Biochemist: The target is a DUF469 domain-containing protein from Pseudomonadota. Where does the nanobody sit on it?

Structural biologist: On a surface formed by helix, strand and loop residues. All the structures and outcomes here are predictions from models, untested by experiment.

Biochemist: The target sequence is: MTTQRSRRLRKKLRVDEFQEMGFDFSVELKQPLDESQADALVDAFLDEVVIPRGLEFGGWINGGFICKAGRGSATDADREAVADWFKARAEVSDANVSPLVDAWH

The starting nanobody is: QLQLQESGPGLVKPSETLSLTCTVSGGSGMSSKYVYGWIRQPPGKGLEWIGHIDLSGRTYYNPSLENRVTISVDTSKNQFSLKLSSVTAADTAVYYCARAYQYRSFHPRGPKGYRGQGTLVTVSS

Predicted complex (target, then binder):
Amino acid sequence: MTTQRSRRLRKKLRVDEFQEMGFDFSVELKQPLDESQADALVDAFLDEVVIPRGLEFGGWINGGFICKAGRGSATDADREAVADWFKARAEVSDANVSPLVDAWH
Amino acid sequence: QLQLQESGPGLVKPSETLSLTCTVSGGSGMSSKYVYGWIRQPPGKGLEWIGHIDLSGRTYYNPSLENRVTISVDTSKNQFSLKLSSVTAADTAVYYCARAYQYRSFHPRGPKGYRGQGTLVTVSS
């Protein structure tokens, strides 16, 4: 006998149709940055990508995790935007993003 | 210039409390811009986020560990600490302290940030 969770419980647990997806990213720098340079790079990332796209970010300039602010999932378009932004930076030699993965489980 | 250095006993007996300190040196020391946290890697496994703390003292813990974890900060010493109670062999891991920028309330995977070299803690009789 298969027991199915209620819609309310599935939503609370972020499973099934309520699964929320995010992704990891990593960044390779051409040269080490001092704190001021690193802060400026992170601030630019936040202002130009994270905030405008309604995302949440945890990490530093060498990488981190991205998910959607509030409920919902990050998307493949968000993955591309993050990778492309870092690759366009003069400070960055390479950037990679993971496939979408479960942000909760 | 920035350095994060883990310190504490490398061997802990089962049921006791694992206690580690991270010292932040170089740069401007600790700053309210960042959160400070702990990550571990059990042998042959991936990284597991333990938790983090901001300079106001607000903590965020991995739900799987939250009933056993205490993270604290002492800004006057540029240090933050981990206490993990009631340890078992499953808590054997390399423990890393880390500094990360966290925008808004980011919980699910924790920060990956700039981290220290790591210290092996073995739980054994």

Numbering is sequential along each chain, with no antibody scheme. What does K33R+Y103G do in the binder?

Structural biologist: K33, in CDR1, forms salt bridges with target D39 and D43. Y103, in CDR3, lies against target L46, V50 and I51 and pairs its backbone with F57. Predicted affinity is about unchanged from the parent, meaning the best design so far, so the mutant is dropped. R33 keeps the D43 bridge, G103 keeps the backbone bond, and binder Y114 now meets target W60, perhaps offsetting the lost ring.

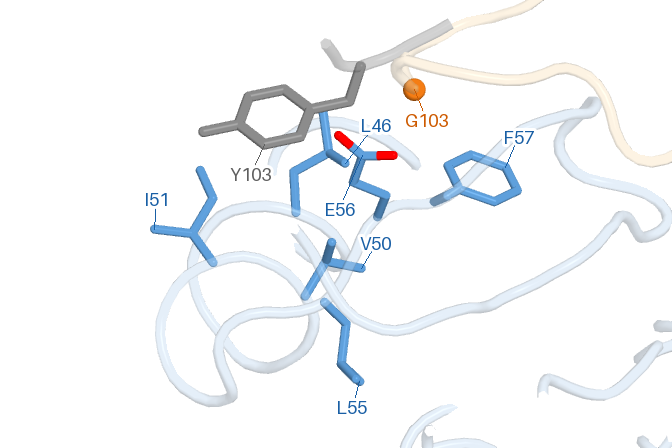
Y103G beside target L46, V50, I51 and F57, with the old side chain gray, the new one orange and target residues blue. Each close-up shows one of several predicted models, with close polar atoms joined by dashes; only those that persist from model to model count as bonds in the text.

Biochemist: What about R58T in CDR2?

Structural biologist: R58 has no lasting contact with the target. The mutant scores level with the parent, which stays. Threonine finds no partner either, probably explaining the tie.

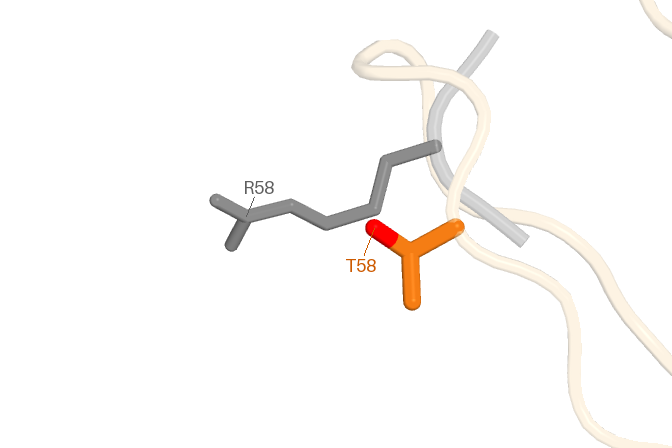
R58T, with no target residue near enough to draw.

Biochemist: And K33E+Y101A?

Structural biologist: K33 has its two aspartate partners, while Y101, in CDR3, rests against target V42, L46, F57 and W60 and bonds backbone to backbone with G59. Predicted affinity decreases. The mutant cannot be placed reliably, so its contacts are unknown. Charge repulsion and the missing ring are both plausible causes, but this pair cannot separate them.

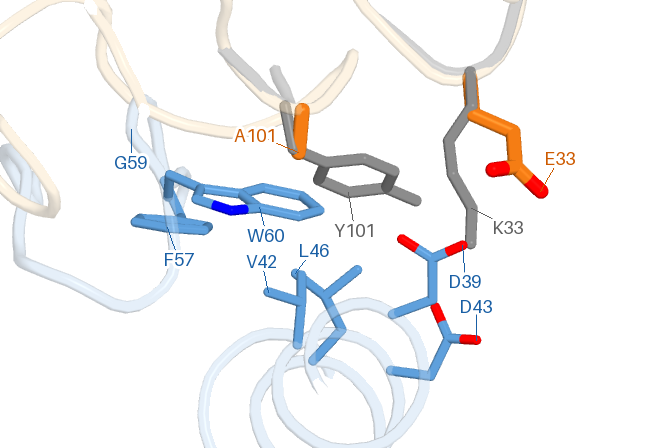
K33E+Y101A laid onto the parent's pose, near target D39, D43, L46, F57 and W60.

Biochemist: How does F106Y fare?

Structural biologist: F106, in CDR3, only grazes target E56. The score hardly moves. Tyrosine sits more fully against E56, apparently without adding much.

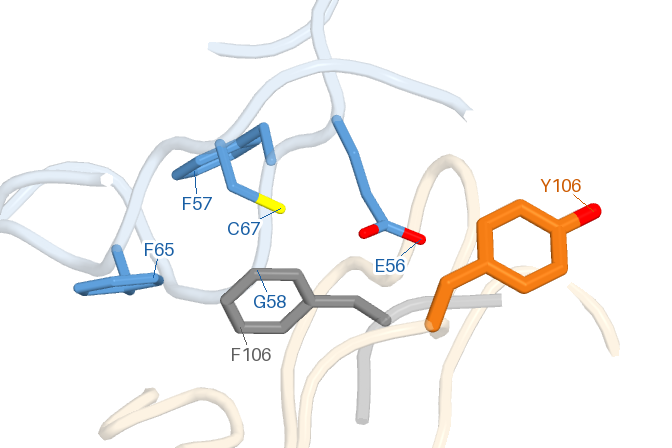
F106Y near target E56, F65 and C67.

Biochemist: And next door, S105N?

Structural biologist: S105 also just brushes target E56. Predicted affinity holds steady. Asparagine makes no persistent contact, and binder Y103 loses touch with target V50, suggesting that neither contact counts for much.

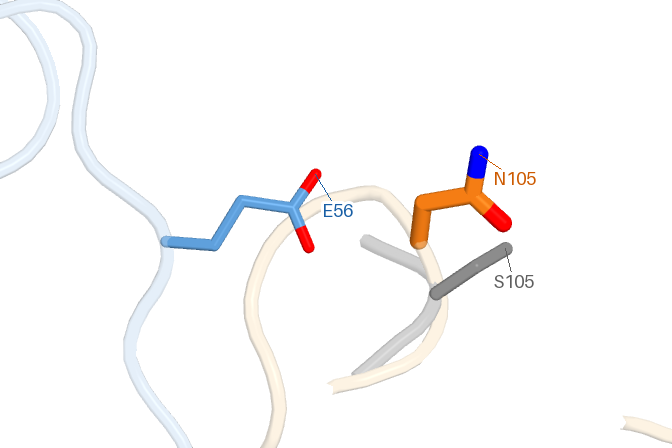
S105N beside target E56.

Biochemist: What happens with Y103K?

Structural biologist: Y103 covers the target's helical patch of L46, V50 and I51, with a backbone bond to F57. The mutant is comparable by the score. Lysine loses those contacts, and binder R109 loses its bond to the target D102 backbone. However, hydrogen bonds appear from binder Y101 to target D39 and from the binder S105 backbone to target E56, so the loop may compensate.

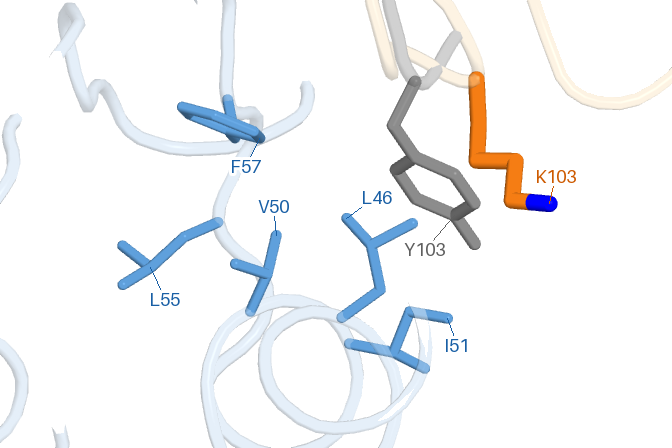
Y103K beside target L46, V50, I51 and F57.

Biochemist: What about S28R in CDR1?

Structural biologist: S28 lightly touches target E35. Predicted affinity stays about the same. Arginine forms salt bridges with target E35 and D39, but binder Y103 loses its L46 contact and F57 backbone bond. The gains and losses may cancel.

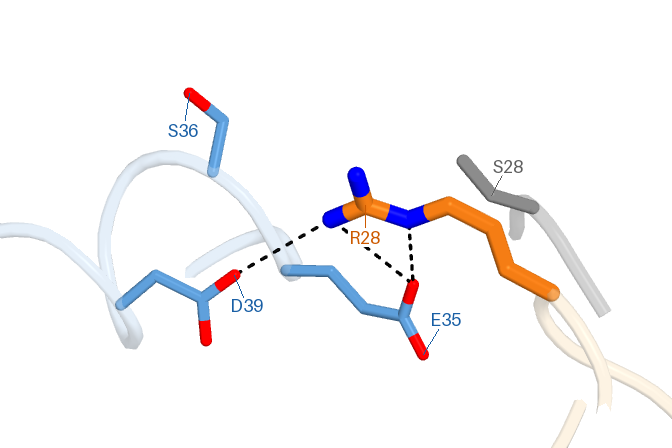
S28R near target E35, S36 and D39.

Biochemist: And F106M?

Structural biologist: The parent's phenylalanine skims target E56, and this mutant also ties. Methionine makes only glancing contact with target E56 and W104. With tyrosine tolerated too, this looks like a permissive edge position.

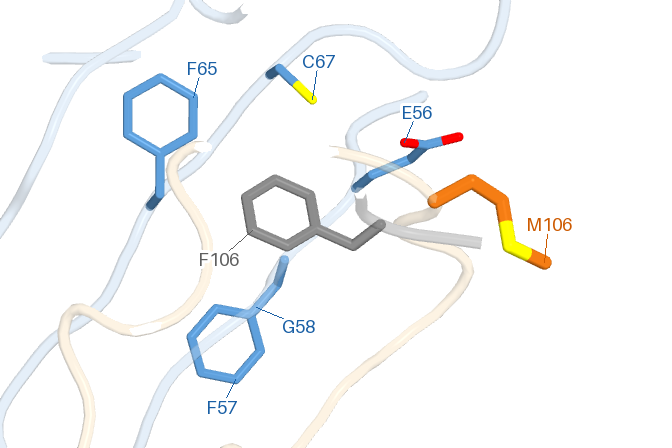
F106M near target E56, F65 and C67.

Biochemist: What does S32D+P111L do?

Structural biologist: S32, in CDR1, has no regular partner, and P111, in CDR3, brushes target G58 and G59. Predicted affinity increases, and this mutant becomes the parent. Neither new side chain holds on to the target, so the contacts don't explain the gain, and neither replacement can take sole credit.

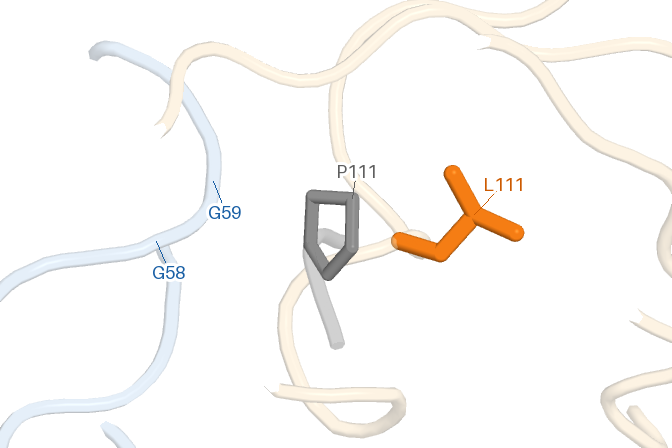
P111L near target G58 and G59.

Biochemist: How about A100G?

Structural biologist: A100, in CDR3, sits against target G59. Predicted affinity decreases sharply. Glycine scarcely reaches G59. A target glycine leaves its backbone exposed, and the alanine methyl probably fits closely there. Removing it may also loosen the binder's loop.

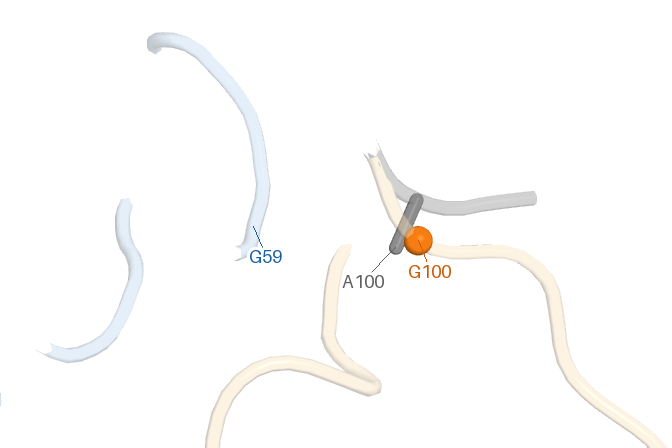
A100G beside target G59.

Biochemist: And G110L?

Structural biologist: G110, also in CDR3, makes faint contact with target G58, G59 and F65. The mutant is inferior by the score. Leucine establishes no stable contact. Perhaps it lacks room, or the loop needs a backbone shape that favors glycine.

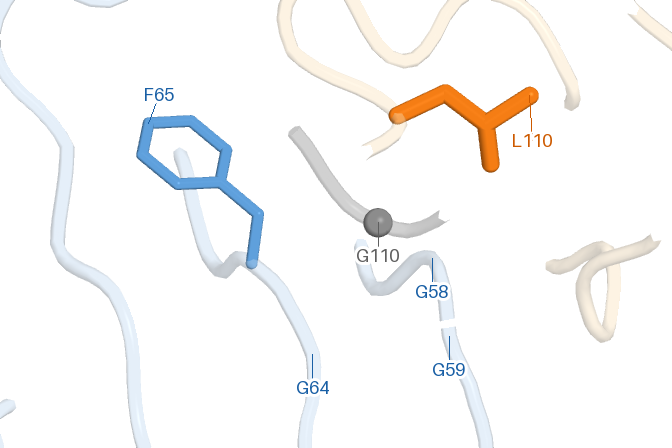
G110L near target G58, G59, G64 and F65.

Biochemist: What does R58T do in the present parent?

Structural biologist: R58 still has no partner on the target, and predicted affinity is essentially unchanged. Threonine is equally unengaged, as expected outside the interface. The parent keeps arginine.

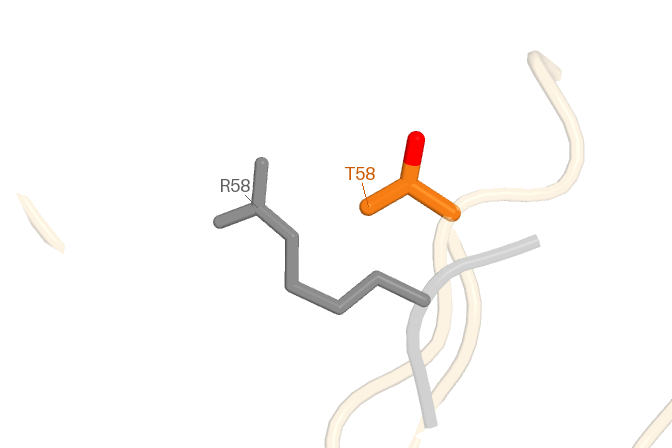
R58T, with no target residue within drawing range.

Biochemist: What about Q102F?

Structural biologist: Q102, in CDR3, just reaches target F57. The mutant is superior by the score and becomes the parent. Phenylalanine lies on target G58, where a flat ring plausibly suits the exposed strand backbone. Binder K33 and Y114 also gain contact with target W60, and binder R104 forms a salt bridge with target E56, so the benefit may be spread around.

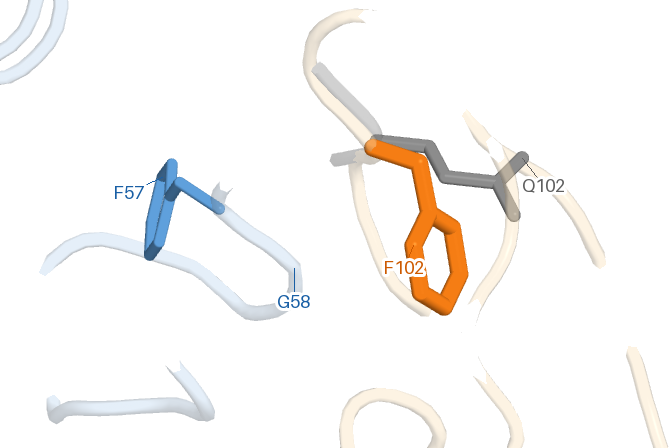
Q102F beside target F57 and G58.

Biochemist: And Y101L?

Structural biologist: In this parent, Y101 nestles against target L46, F57 and W60 and has its backbone bond to G59. Predicted affinity decreases. Leucine keeps all of those except L46, while the contacts of binder K33 with W60 and the salt bridge of binder R104 with E56 disappear. Tyrosine's reach seems to matter beyond simple hydrophobicity, which also fits the earlier mutant containing alanine here.

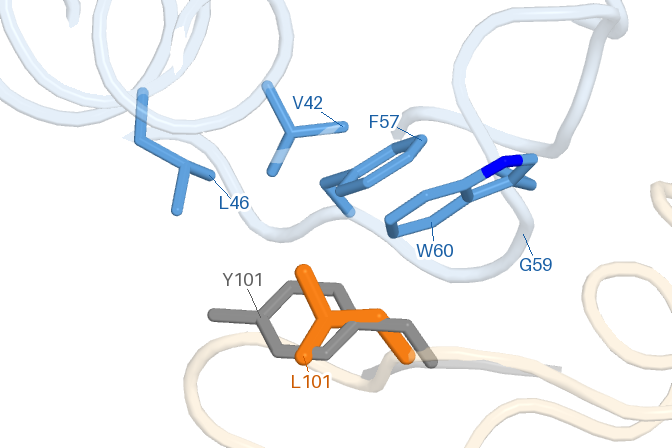
Y101L among target V42, L46, F57, G59 and W60.

Biochemist: How does R109A fare?

Structural biologist: R109, in CDR3, now forms a salt bridge with target D24 and leans on F65. By the score, the mutant is inferior. Alanine still meets F65, but D24 loses its bridges to both this position and binder K112. Leaving that carboxylate without either partner is the likely cost.

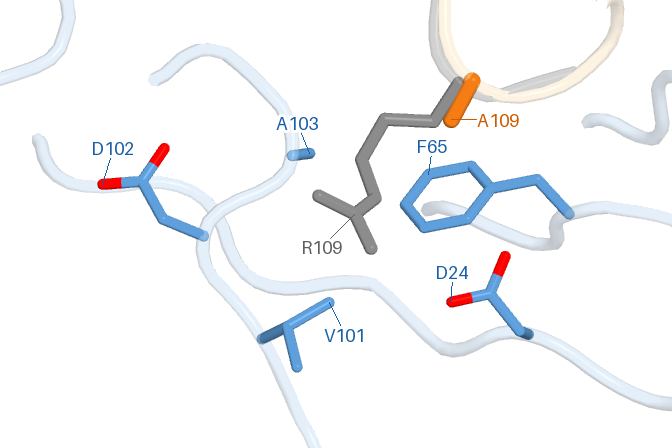
R109A near target D24, F65 and D102.

Biochemist: What about F102I?

Structural biologist: F102 covers target G58. With the replacement, predicted affinity decreases. Isoleucine only grazes target F57 and G58, and binder Y114 leaves target W60. Like glutamine, this branched side chain probably cannot match a ring's flat contact.

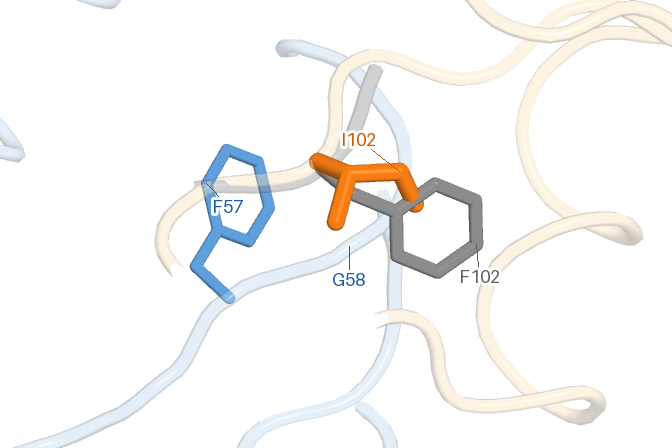
F102I beside target F57 and G58.

Biochemist: And K112Y?

Structural biologist: K112, in CDR3, has a salt bridge to target D24. Predicted affinity increases, and the mutant becomes the parent. Tyrosine has no consistent partner, and the binder also loses the R104 bridge to target E56, the H107 contact with target A103 and the Y114 contact with target W60. The contacts don't account for this gain.

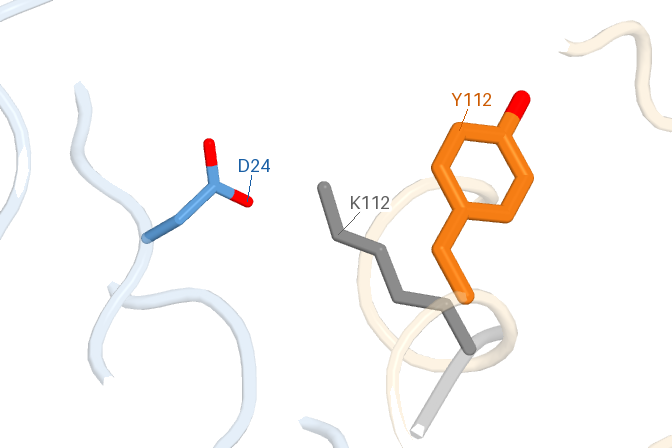
K112Y near target D24.

Biochemist: Which design is best overall?

Structural biologist: The one carrying S32D+Q102F+P111L+K112Y. It is far superior to the start by the score, though confidence in its predicted interface is only moderate. Its sequence is: QLQLQESGPGLVKPSETLSLTCTVSGGSGMSDKYVYGWIRQPPGKGLEWIGHIDLSGRTYYNPSLENRVTISVDTSKNQFSLKLSSVTAADTAVYYCARAYFYRSFHPRGLYGYRGQGTLVTVSS

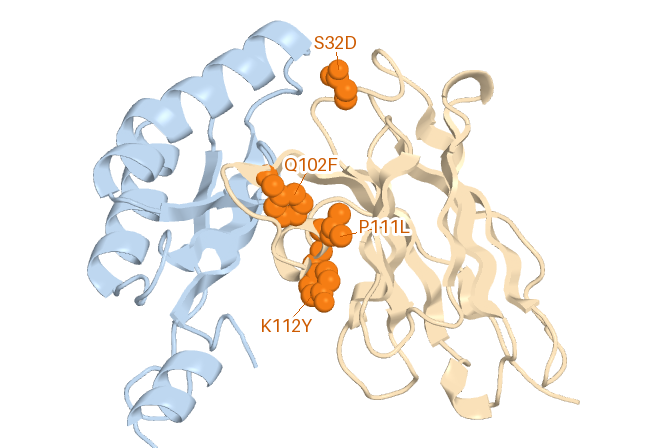
The final complex, with the target pale blue, the binder pale orange and side chains that differ from the start as orange spheres.

Biochemist: So what does this target want from a binder?

Structural biologist: The predictions favor a CDR3 that pairs its backbone with target F57 and G59. Along it, they favor alanine at binder position 100 against G59, a long aromatic at 101 reaching L46, F57 and W60, and a flat ring at 102 over G58. Arginine is preferred at 109, bridging to target D24 and resting on F65. In CDR1, K33 pairs with target D39 and joins binder Y34 against target W60, though neither is replaced alone.

The predictions disfavor glycine at binder position 100, leucine at 101 or 110, isoleucine at 102 and alanine at 109. Positions 28, 58, 103, 105 and 106 tolerate the replacements tried. Tyrosine at 112 and the pairing of D32 with L111 are favored as well, for reasons the modelled contacts leave open.